Designing a minibinder against a Lapidilactobacillus LXG domain-containing protein

The target is an LXG domain-containing protein from Lapidilactobacillus, or possibly one domain of it: MANKLQQKAMRYGTTINQVIEQTEKMQETLDPMFKELKEKMVDQELDDLALDRYNEIRQGFAAGTQTYTELLRQLNQAQAPARLMGNHHSLVNAFSDFVKGCQAMTDSLHEDQTIDEGQFAQAEKDQDDATERLSKYLTKIGAFA

The starting binder is: SKKKNREKRFHGWPSKEEAAELLLILLISTVKFFYDNGPNGDVDIEAVKKYIDDSLDVIERFLQ

Co-folded model of the target and the binder:
Amino acid sequence: MANKLQQKAMRYGTTINQVIEQTEKMQETLDPMFKELKEKMVDQELDDLALDRYNEIRQGFAAGTQTYTELLRQLNQAQAPARLMGNHHSLVNAFSDFVKGCQAMTDSLHEDQTIDEGQFAQAEKDQDDATERLSKYLTKIGAFA
Amino acid sequence: SKKKNREKRFHGWPSKEEAAELLLILLISTVKFFYDNGPNGDVDIEAVKKYIDDSLDVIERFLQ
């Protein structure tokens, strides 16, 4: 009984550490793929991208989105200390919106090597907005003591 | 800046330096919360040490 608050705080901190680390690791894989694809889109050279490379990027985006979905589940299941429950819920909501943006961007990449560029651009904006909120609430959580 | 943020899209997080700073703040606050809300003289030192070590390992990877 006496150690439940201690265990809860450490498990929560460990979960946050893992979510941040795994998000950053996935970002290192996906960011070059995103930049390559974005450059082809902006220059209207998507047809110059080899089909197998386009599919590799599309599958990478899908796998990355699935990884982020699993991290969201872990974050949502985390037991925040009572003082942090409000900021934690806000963090979960921001991460959920980030994952929705990732899924929408992934969905914009069609199997026939066409891209819904309006959906892609909106998904990009949604990811940016969510990551600003993620940073905000993570800062508030980090400063709770 | 905006250019730095675009390089991190899909991507999620701000710079590795910002992530490391956030993790350091969380580490300090969690340890403080532990002592503020733990029983006096009955501190699980090994659990705290492991948490500190593991958290510093993550932070160090971001500060490379």
């Amino acid at each position: 009984m006496a150690n439940k608050l201690q265990q809860k705080a450490m498990r929560y901190g460990t979960t946050i550490n893992q979510v941040i680390e795994q998000t950053e690791k996935m970002q290192e894989t996906l960011d070059p793929m995103f930049k390559e694809l974005k450059e082809k889109m902006v220059d209207q050279e998507l047809d110059d991208l080899a089909l197998d490379r386009y599919n590799e990027i599309r599958q990478g985006f899908a796998a990355g989105t699935q990884t982020y979905t699993e991290l969201l589940r872990q974050l949502n299941q985390a037991q925040a200390p009572a003082r942090l429950m409000g900021n934690h819920h806000s963090l979960v909501n921001a991460f959920s919106d980030f994952v929705k943006g990732c899924q929408a961007m992934t969905d914009s990449l069609h199997e026939d090597q066409t891209i819904d560029e309006g959906q892609f651009a909106q998904a990009e904006k949604d990811q940016d907005d969510a990551t600003e909120r993620l940073s905000k609430y993570l800062t508030k959580i980090g400063a709770f003591a | 800046s905006k250019k730095k943020n675009r390089e991190k899209r899909f991507h999620g997080w701000p710079s590795k330096e910002e992530a490391a700073e956030l993790l350091l703040i969380l580490l300090i606050s969690t340890v403080k919360f532990f002592y503020d809300n733990g029983p006096n003289g009955d501190v699980d030192i090994e659990a705290v040490k492991k948490y500190i070590d593991d958290s510093l390992d993550v932070i160090e990877r971001f500060l490379q």

All verdicts on binding rest on scoring the interfaces of predicted structures, so neither structures nor outcomes are measured.

1. What does P39I, in a binder loop, do to the starting design? Predicted binding is essentially unchanged, so the start remains the template, the best design so far on which each mutant is built. Isoleucine frees the backbone from proline's ring and adds a branched hydrocarbon side chain. Neither version can be placed reliably on the target, so there are no contacts to compare.

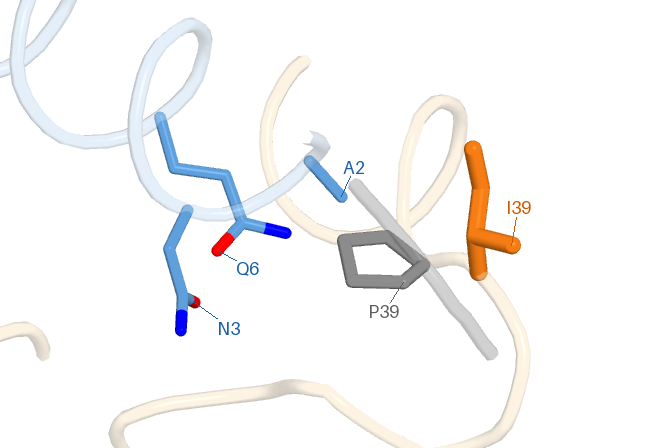
The P39I site near target Ala2, Asn3 and Gln6, with the old side chain in gray, the new one in orange and target residues in blue. Dashes in these pictures mark polar contacts in a single prediction; the text goes by what most predictions agree on, which may be fewer bonds.

2. How does the loop edit W13R fare? The mutant scores below the template and is set aside. A large aromatic ring gives way to a flexible, positively charged side chain, which may remove a useful nonpolar surface. With the binder's placement uncertain before and after, contacts cannot confirm this.

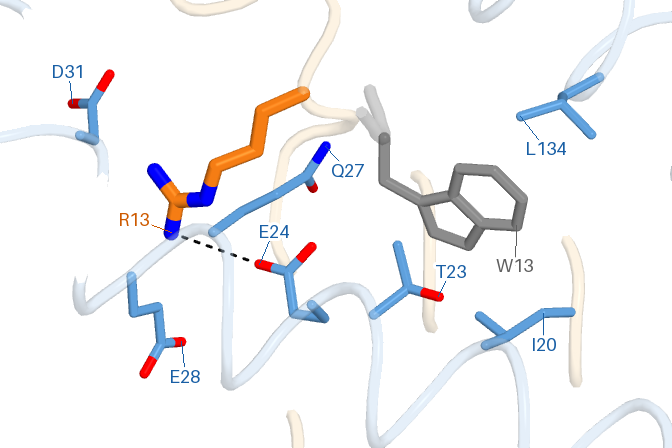
W13R, shown with target Ile20, Thr23, Gln27 and Leu134.

3. What follows when H11G removes a side chain from the same loop? Predicted binding is improved, and this mutant becomes the template. The binder now takes up a definite position, with its Gly11 just grazing target Gln27, Leu30 and Asp31. Since glycine makes so little contact, the gain probably comes from removing histidine's bulk or from letting the loop bend in a way other residues resist.

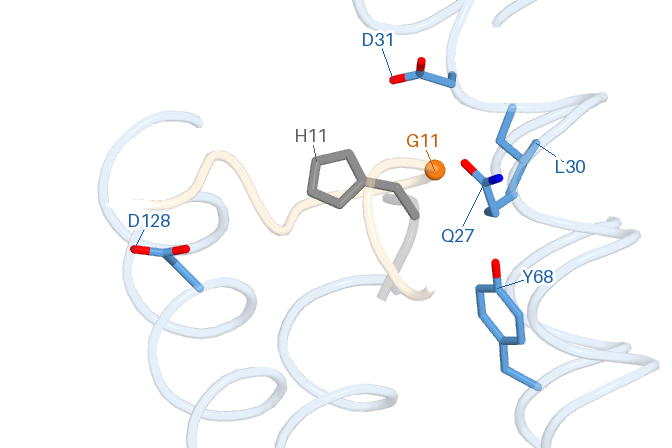
H11G beside target Gln27, Leu30 and Asp31.

4. What is the combined effect of P14V in the loop and S55N and R61K in the second helix? The modelled interface deteriorates, and none of the edits is kept. In the template, binder Pro14 rests against target Thr23 and Glu24, and binder Ser55 hydrogen-bonds to target Asn17. Binder Arg61 forms a salt bridge with target Glu21, though it also lies near the target's positive Lys25. The mutant has no dependable placement, and this comparison cannot assign the loss to any single edit.

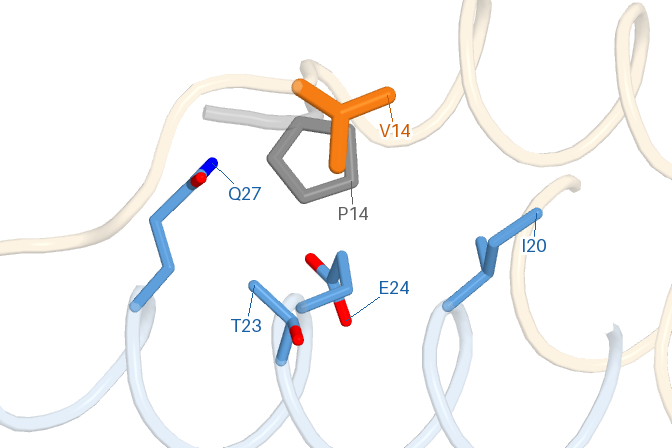
P14V with target Ile20, Thr23, Glu24 and Gln27.

5. Does R6K, which preserves a positive charge in the loop, make a difference? It scores about level with the template, which stays. Binder Arg6 only brushes target Asp128, Thr131, Glu132 and Ser135, and lysine makes no lasting contact. A hydrogen bond from binder Glu18 to target Ser135 also disappears, suggesting that these interactions contribute little.

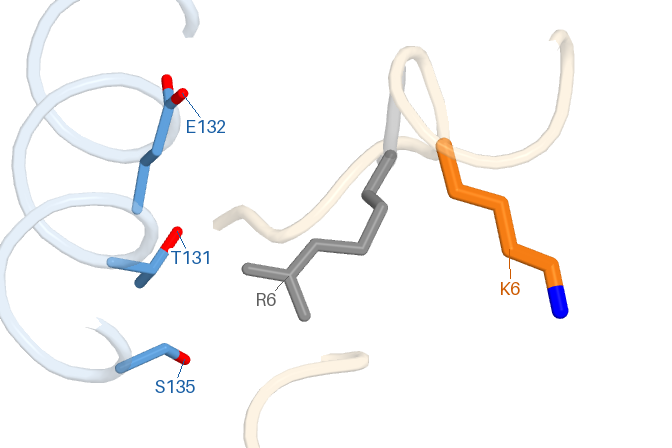
R6K near target Thr131, Glu132 and Ser135.

6. How does the first helix take an aromatic ring through L23Y? Predicted binding is much the same, and leucine is retained. Binder Leu23 lies against target Asn17 and Ile20, whereas tyrosine keeps only the Asn17 contact. Elsewhere, binder Ala19 comes to rest on target Glu24, while binder Ser55 loses its hydrogen bond to target Asn17. The gain and the losses may roughly cancel.

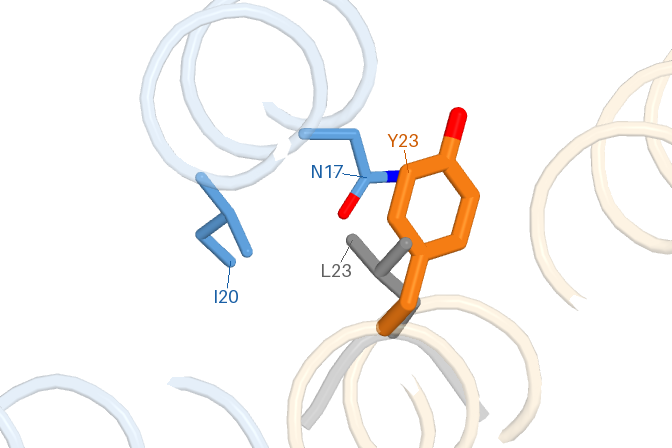
L23Y opposite target Asn17 and Ile20.

7. What happens with P14H alone? This mutant is inferior by the score and is dropped. The packing of binder Pro14 against target Thr23 and Glu24 gives way to an uncertain placement of the whole binder. Proline's compact ring may hold the loop in a shape that fits the target. That reading also suits the earlier mutant containing P14V, although other edits accompany the valine there.

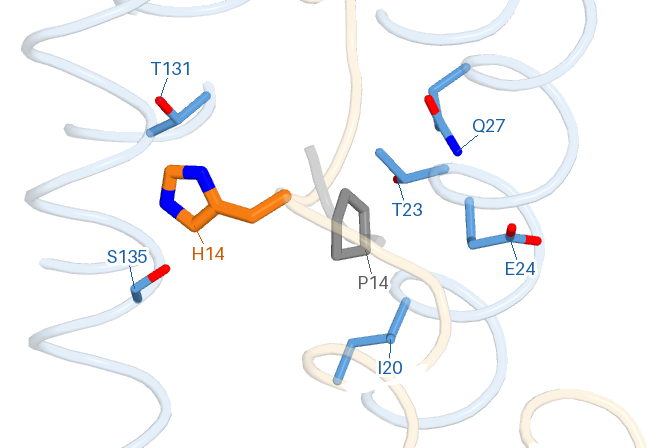
The P14H mutant laid onto the template's pose, with target Ile20, Thr23, Glu24 and Gln27.

8. What comes of adding a negative charge to the second helix with A47E? The score hardly moves, so the template stands. Binder Ala47 touches target Met10. Glutamate preserves that contact and reaches target Ala2, packing against it and hydrogen-bonding to its backbone. A bond to the probably mobile end of the target chain may be worth little more than the bonds to water it replaces.

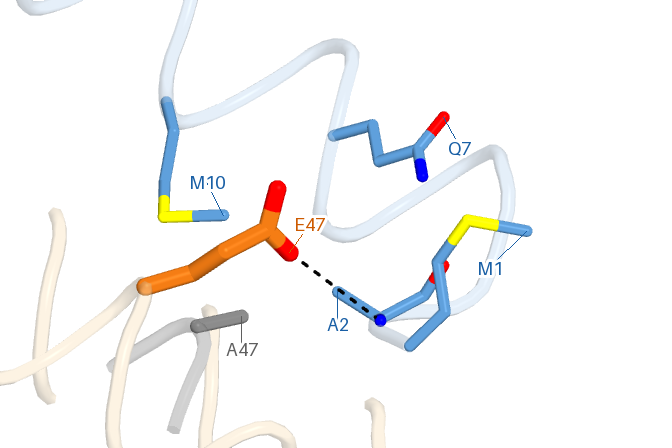
A47E with target Met1, Ala2, Gln7 and Met10.

9. How does the loop respond to R9P? Predicted binding is effectively unchanged, and the edit is not carried forward. Binder Arg9 lies against target Phe34 and Glu124 and forms a salt bridge with the latter. Proline gives up the charge pairing but still meets both residues and adds target Gln27, so packing appears to be enough here.

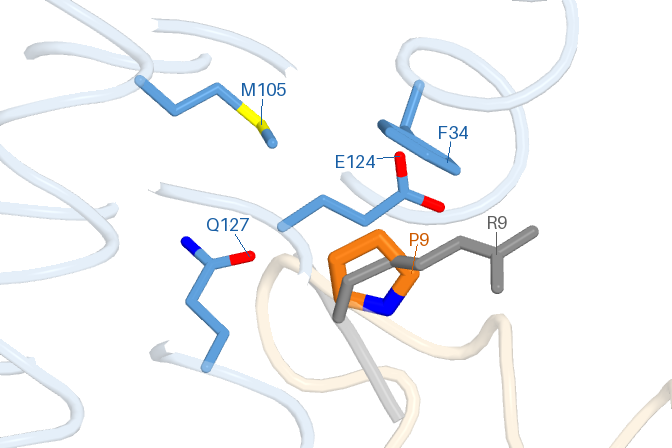
R9P among target Phe34, Met105, Glu124 and Gln127.

10. What does I25S, a change from nonpolar to polar in the first helix, bring? Predicted binding is far stronger, making this the new template. Binder Ile25 sits against target Gly142, and serine keeps that contact while hydrogen-bonding to the glycine's backbone. Binder Lys16, Leu22 and Leu26 also gain packing against target Glu24, Thr139 and Ile141, respectively. Glycine leaves its backbone accessible, and a small polar partner plausibly lets the whole helix settle closer than bulky isoleucine allows.

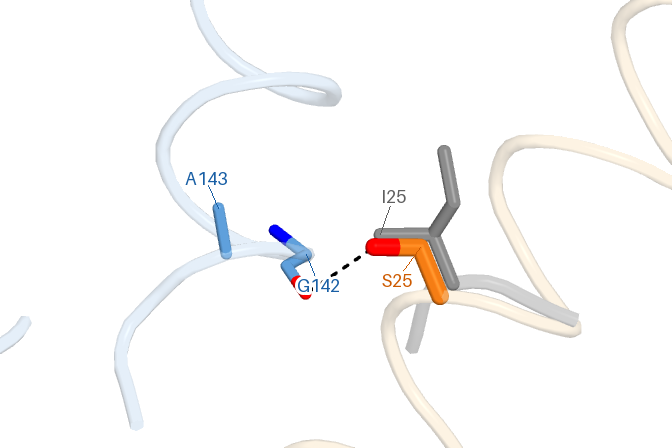
I25S facing target Gly142 and Ala143.

11. Further along that helix, how does F34V compare? The modelled interface improves, and the edit joins the template. Binder Phe34 contacts target Ala2, Gln6 and Met10, with a backbone hydrogen bond to Gln6. Valine retains only the packing on Gln6 and Met10. The backbone of binder Asp42 now bonds to target Gln6, while binder Leu26 loses touch with target Phe144. A smaller side chain may ease the fit of the following loop, but the contacts alone do not clearly explain the gain.

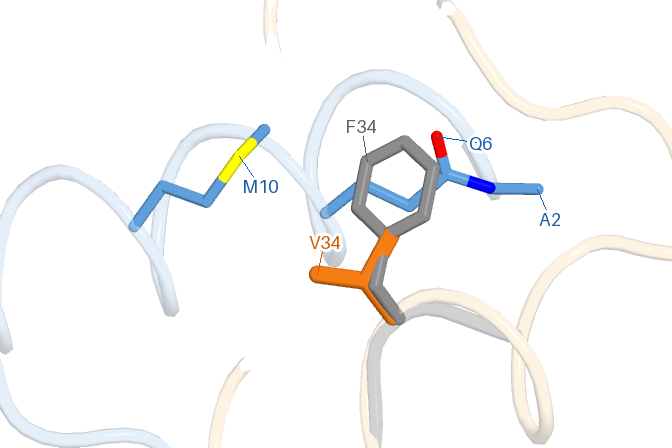
F34V next to target Ala2, Gln6 and Met10.

12. What do A19L in the first helix, G38A in the connecting loop and F62I in the second helix do together? The mutant is superior by the score, and all three edits enter the template. Binder Ala19 scarcely reaches target Ile20, whereas leucine packs against Ile20 and Glu24. Binder position 38 still only skims target Gln6, and position 62 stays against target Glu21 and Glu24. Meanwhile, binder Lys8 trades a backbone hydrogen bond to target Thr131 for packing on target Phe34 and salt bridges with Glu124 and Asp128, as binder Arg9 leaves Phe34 and Glu124. Fuller packing by leucine is a plausible contributor, but no edit is tested alone.

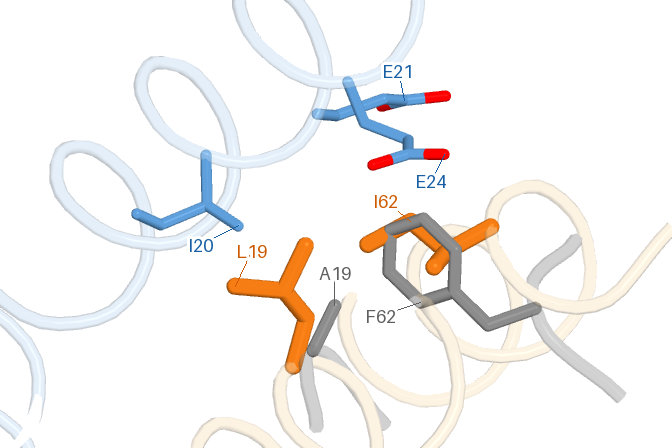
F62I and A19L around target Ile20, Glu21 and Glu24.

13. Where does a mutant with L23F and S29D in the first helix and A47L in the second rank? Its predicted binding is weaker, so the template is kept. Binder Phe23 preserves leucine's contacts with target Asn17 and Ile20, and binder Leu47 packs against target Gln7 and Met10, where alanine only grazes Met10. Binder Ser29 hydrogen-bonds to the backbone of target Gly142, while aspartate bonds to that of Phe144 and Ala145 instead. Binder Leu19, Leu26 and Lys32 lose their respective contacts with target Ile20, Ile141 and Ala145. This suggests a shift of the first helix, though the edit responsible is unknown.

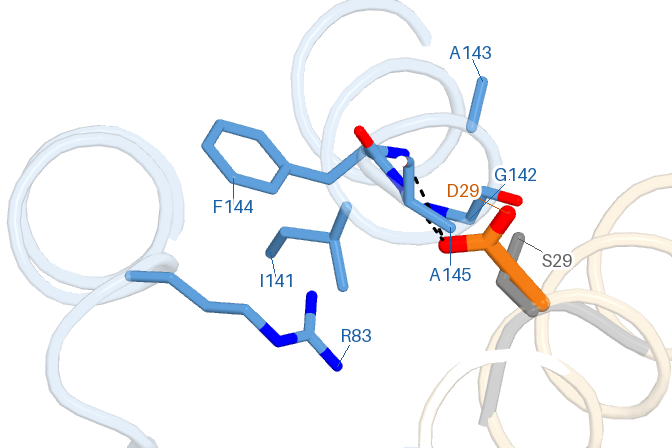
S29D with target Arg83, Gly142, Phe144 and Ala145.

14. Does reversing a loop charge with K8D matter? The mutant roughly ties with the template, which keeps its lysine. Binder Lys8 packs against target Phe34 and pairs with Glu124 and Asp128, whereas aspartate makes only glancing contact with target Asp31, Phe34 and Lys35. Binder Trp13 also loses target Ile20. The contacts do not explain the tie, although salt bridges exposed to water often add little net stability.

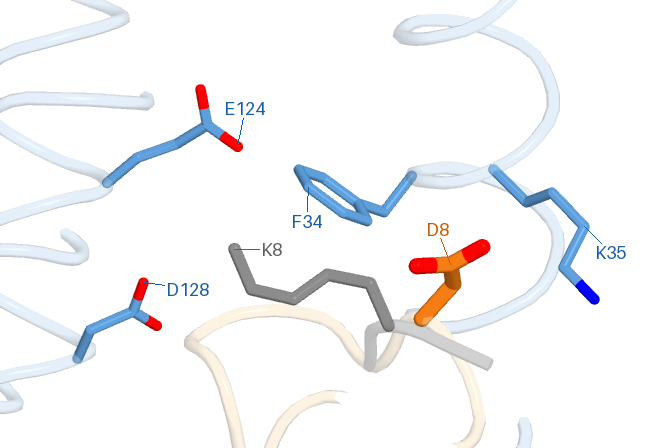
K8D near target Phe34, Lys35, Glu124 and Asp128.

15. What results from F33M in the first helix? The modelled interface holds steady, and the edit is not adopted. Binder Phe33 meets target Leu5, Ala9, Arg83 and Phe144. Methionine keeps Ala9 and Arg83 but exchanges the others for Pro81 and Leu84. Among other shifts, binder Lys16 gains a salt bridge with target Glu24, and binder Leu26 loses target Ile141 and Gly142. The site seems to accept either large nonpolar side chain.

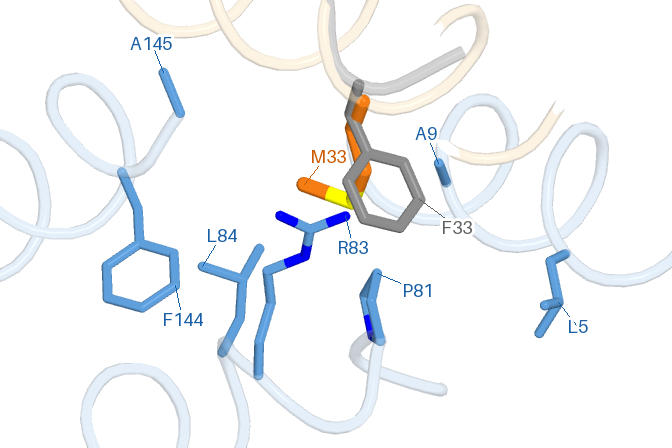
F33M amid target Leu5, Ala9, Pro81, Arg83, Leu84 and Phe144.

16. How does T30I, one helical turn away, affect the design? Predicted binding stays about the same, leaving the template in place. Binder Thr30 contacts target Ala9 and Met10, and isoleucine adds Phe144. The hydrogen bond from binder Ser25 to target Gly142, which has lapsed in the template, returns, while binder Trp13 loses target Ile20. Both side chains branch close to the backbone, so shape may matter more here than threonine's hydroxyl.

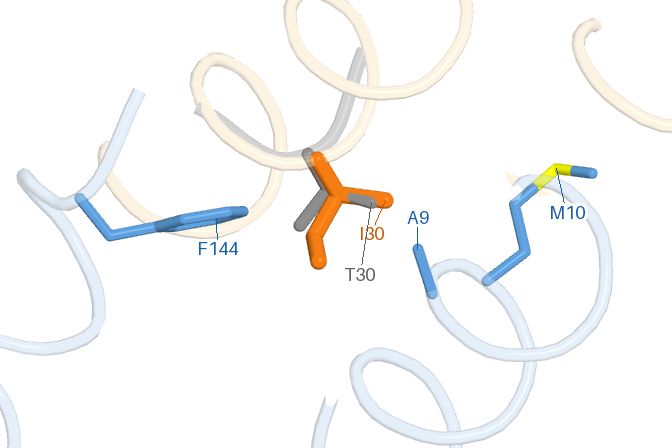
T30I beside target Ala9, Met10 and Phe144.

17. What does R61P do near the end of the second helix? It scores on a par with the template and is not taken up. The salt bridge from binder Arg61 to target Glu21 disappears, and proline finds no stable partner, while binder Ser25 regains its bond to the backbone of target Gly142. Proline usually disrupts helices, but it may be tolerated this close to the chain's end.

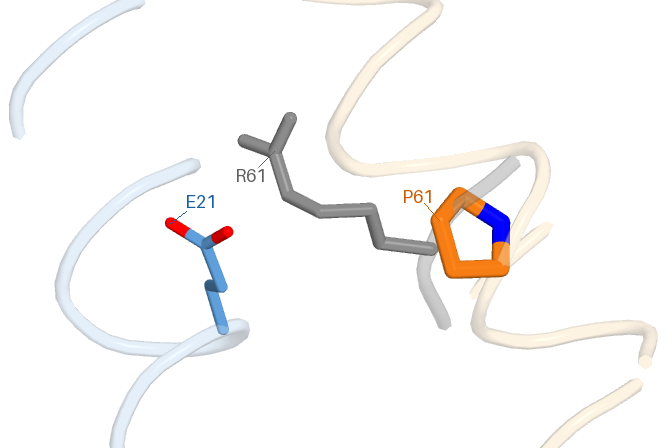
R61P opposite target Glu21.

The best design overall is mutant 12, which carries H11G, A19L, I25S, F34V, G38A and F62I. It scores far above the start and has a confidently predicted interface.

Its sequence is: SKKKNREKRFGGWPSKEELAELLLSLLISTVKFVYDNAPNGDVDIEAVKKYIDDSLDVIERILQ

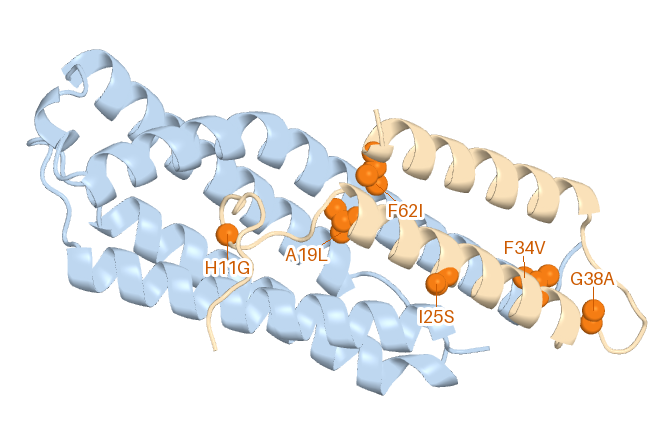
The whole final complex, with the target in pale blue, the binder in pale orange and side chains that differ from the start as orange spheres.

The predictions favor a binder that meets this target with an aromatic loop and a largely nonpolar helical face. In the loop, binder Phe10 nestles among target Leu30, Phe34, Phe61, Tyr68, Cys102 and Met105, while binder Trp13 lies against target Ile20, Phe95, Phe98 and Leu134. Glycine at binder position 11 and proline at 14 are preferred, probably because they help position these rings.

Along the first helix, the models favor leucines at 19, 22, 23 and 26, covering target Ile16, Ile20, Leu138 and Ile141. Small polar side chains at binder positions 25 and 29 suit the backbone around target Gly142, with the clearest evidence for Ser25. Binder position 33 accepts phenylalanine or methionine, and 34 scores higher with valine than with phenylalanine. On the second helix, binder Val48 and Tyr51 cover target Met10, while binder Ser55, Val58 and Ile62 line the target's Asn17, Glu21 and Glu24.

The predictions argue against arginine at binder position 13, histidine at 11 or 14, isoleucine at 25, and the combinations P14V/S55N/R61K and L23F/S29D/A47L. Salt bridges from binder positions 8, 9 and 61 can each be lost at little predicted cost, so close fit appears to count for more than charge pairing.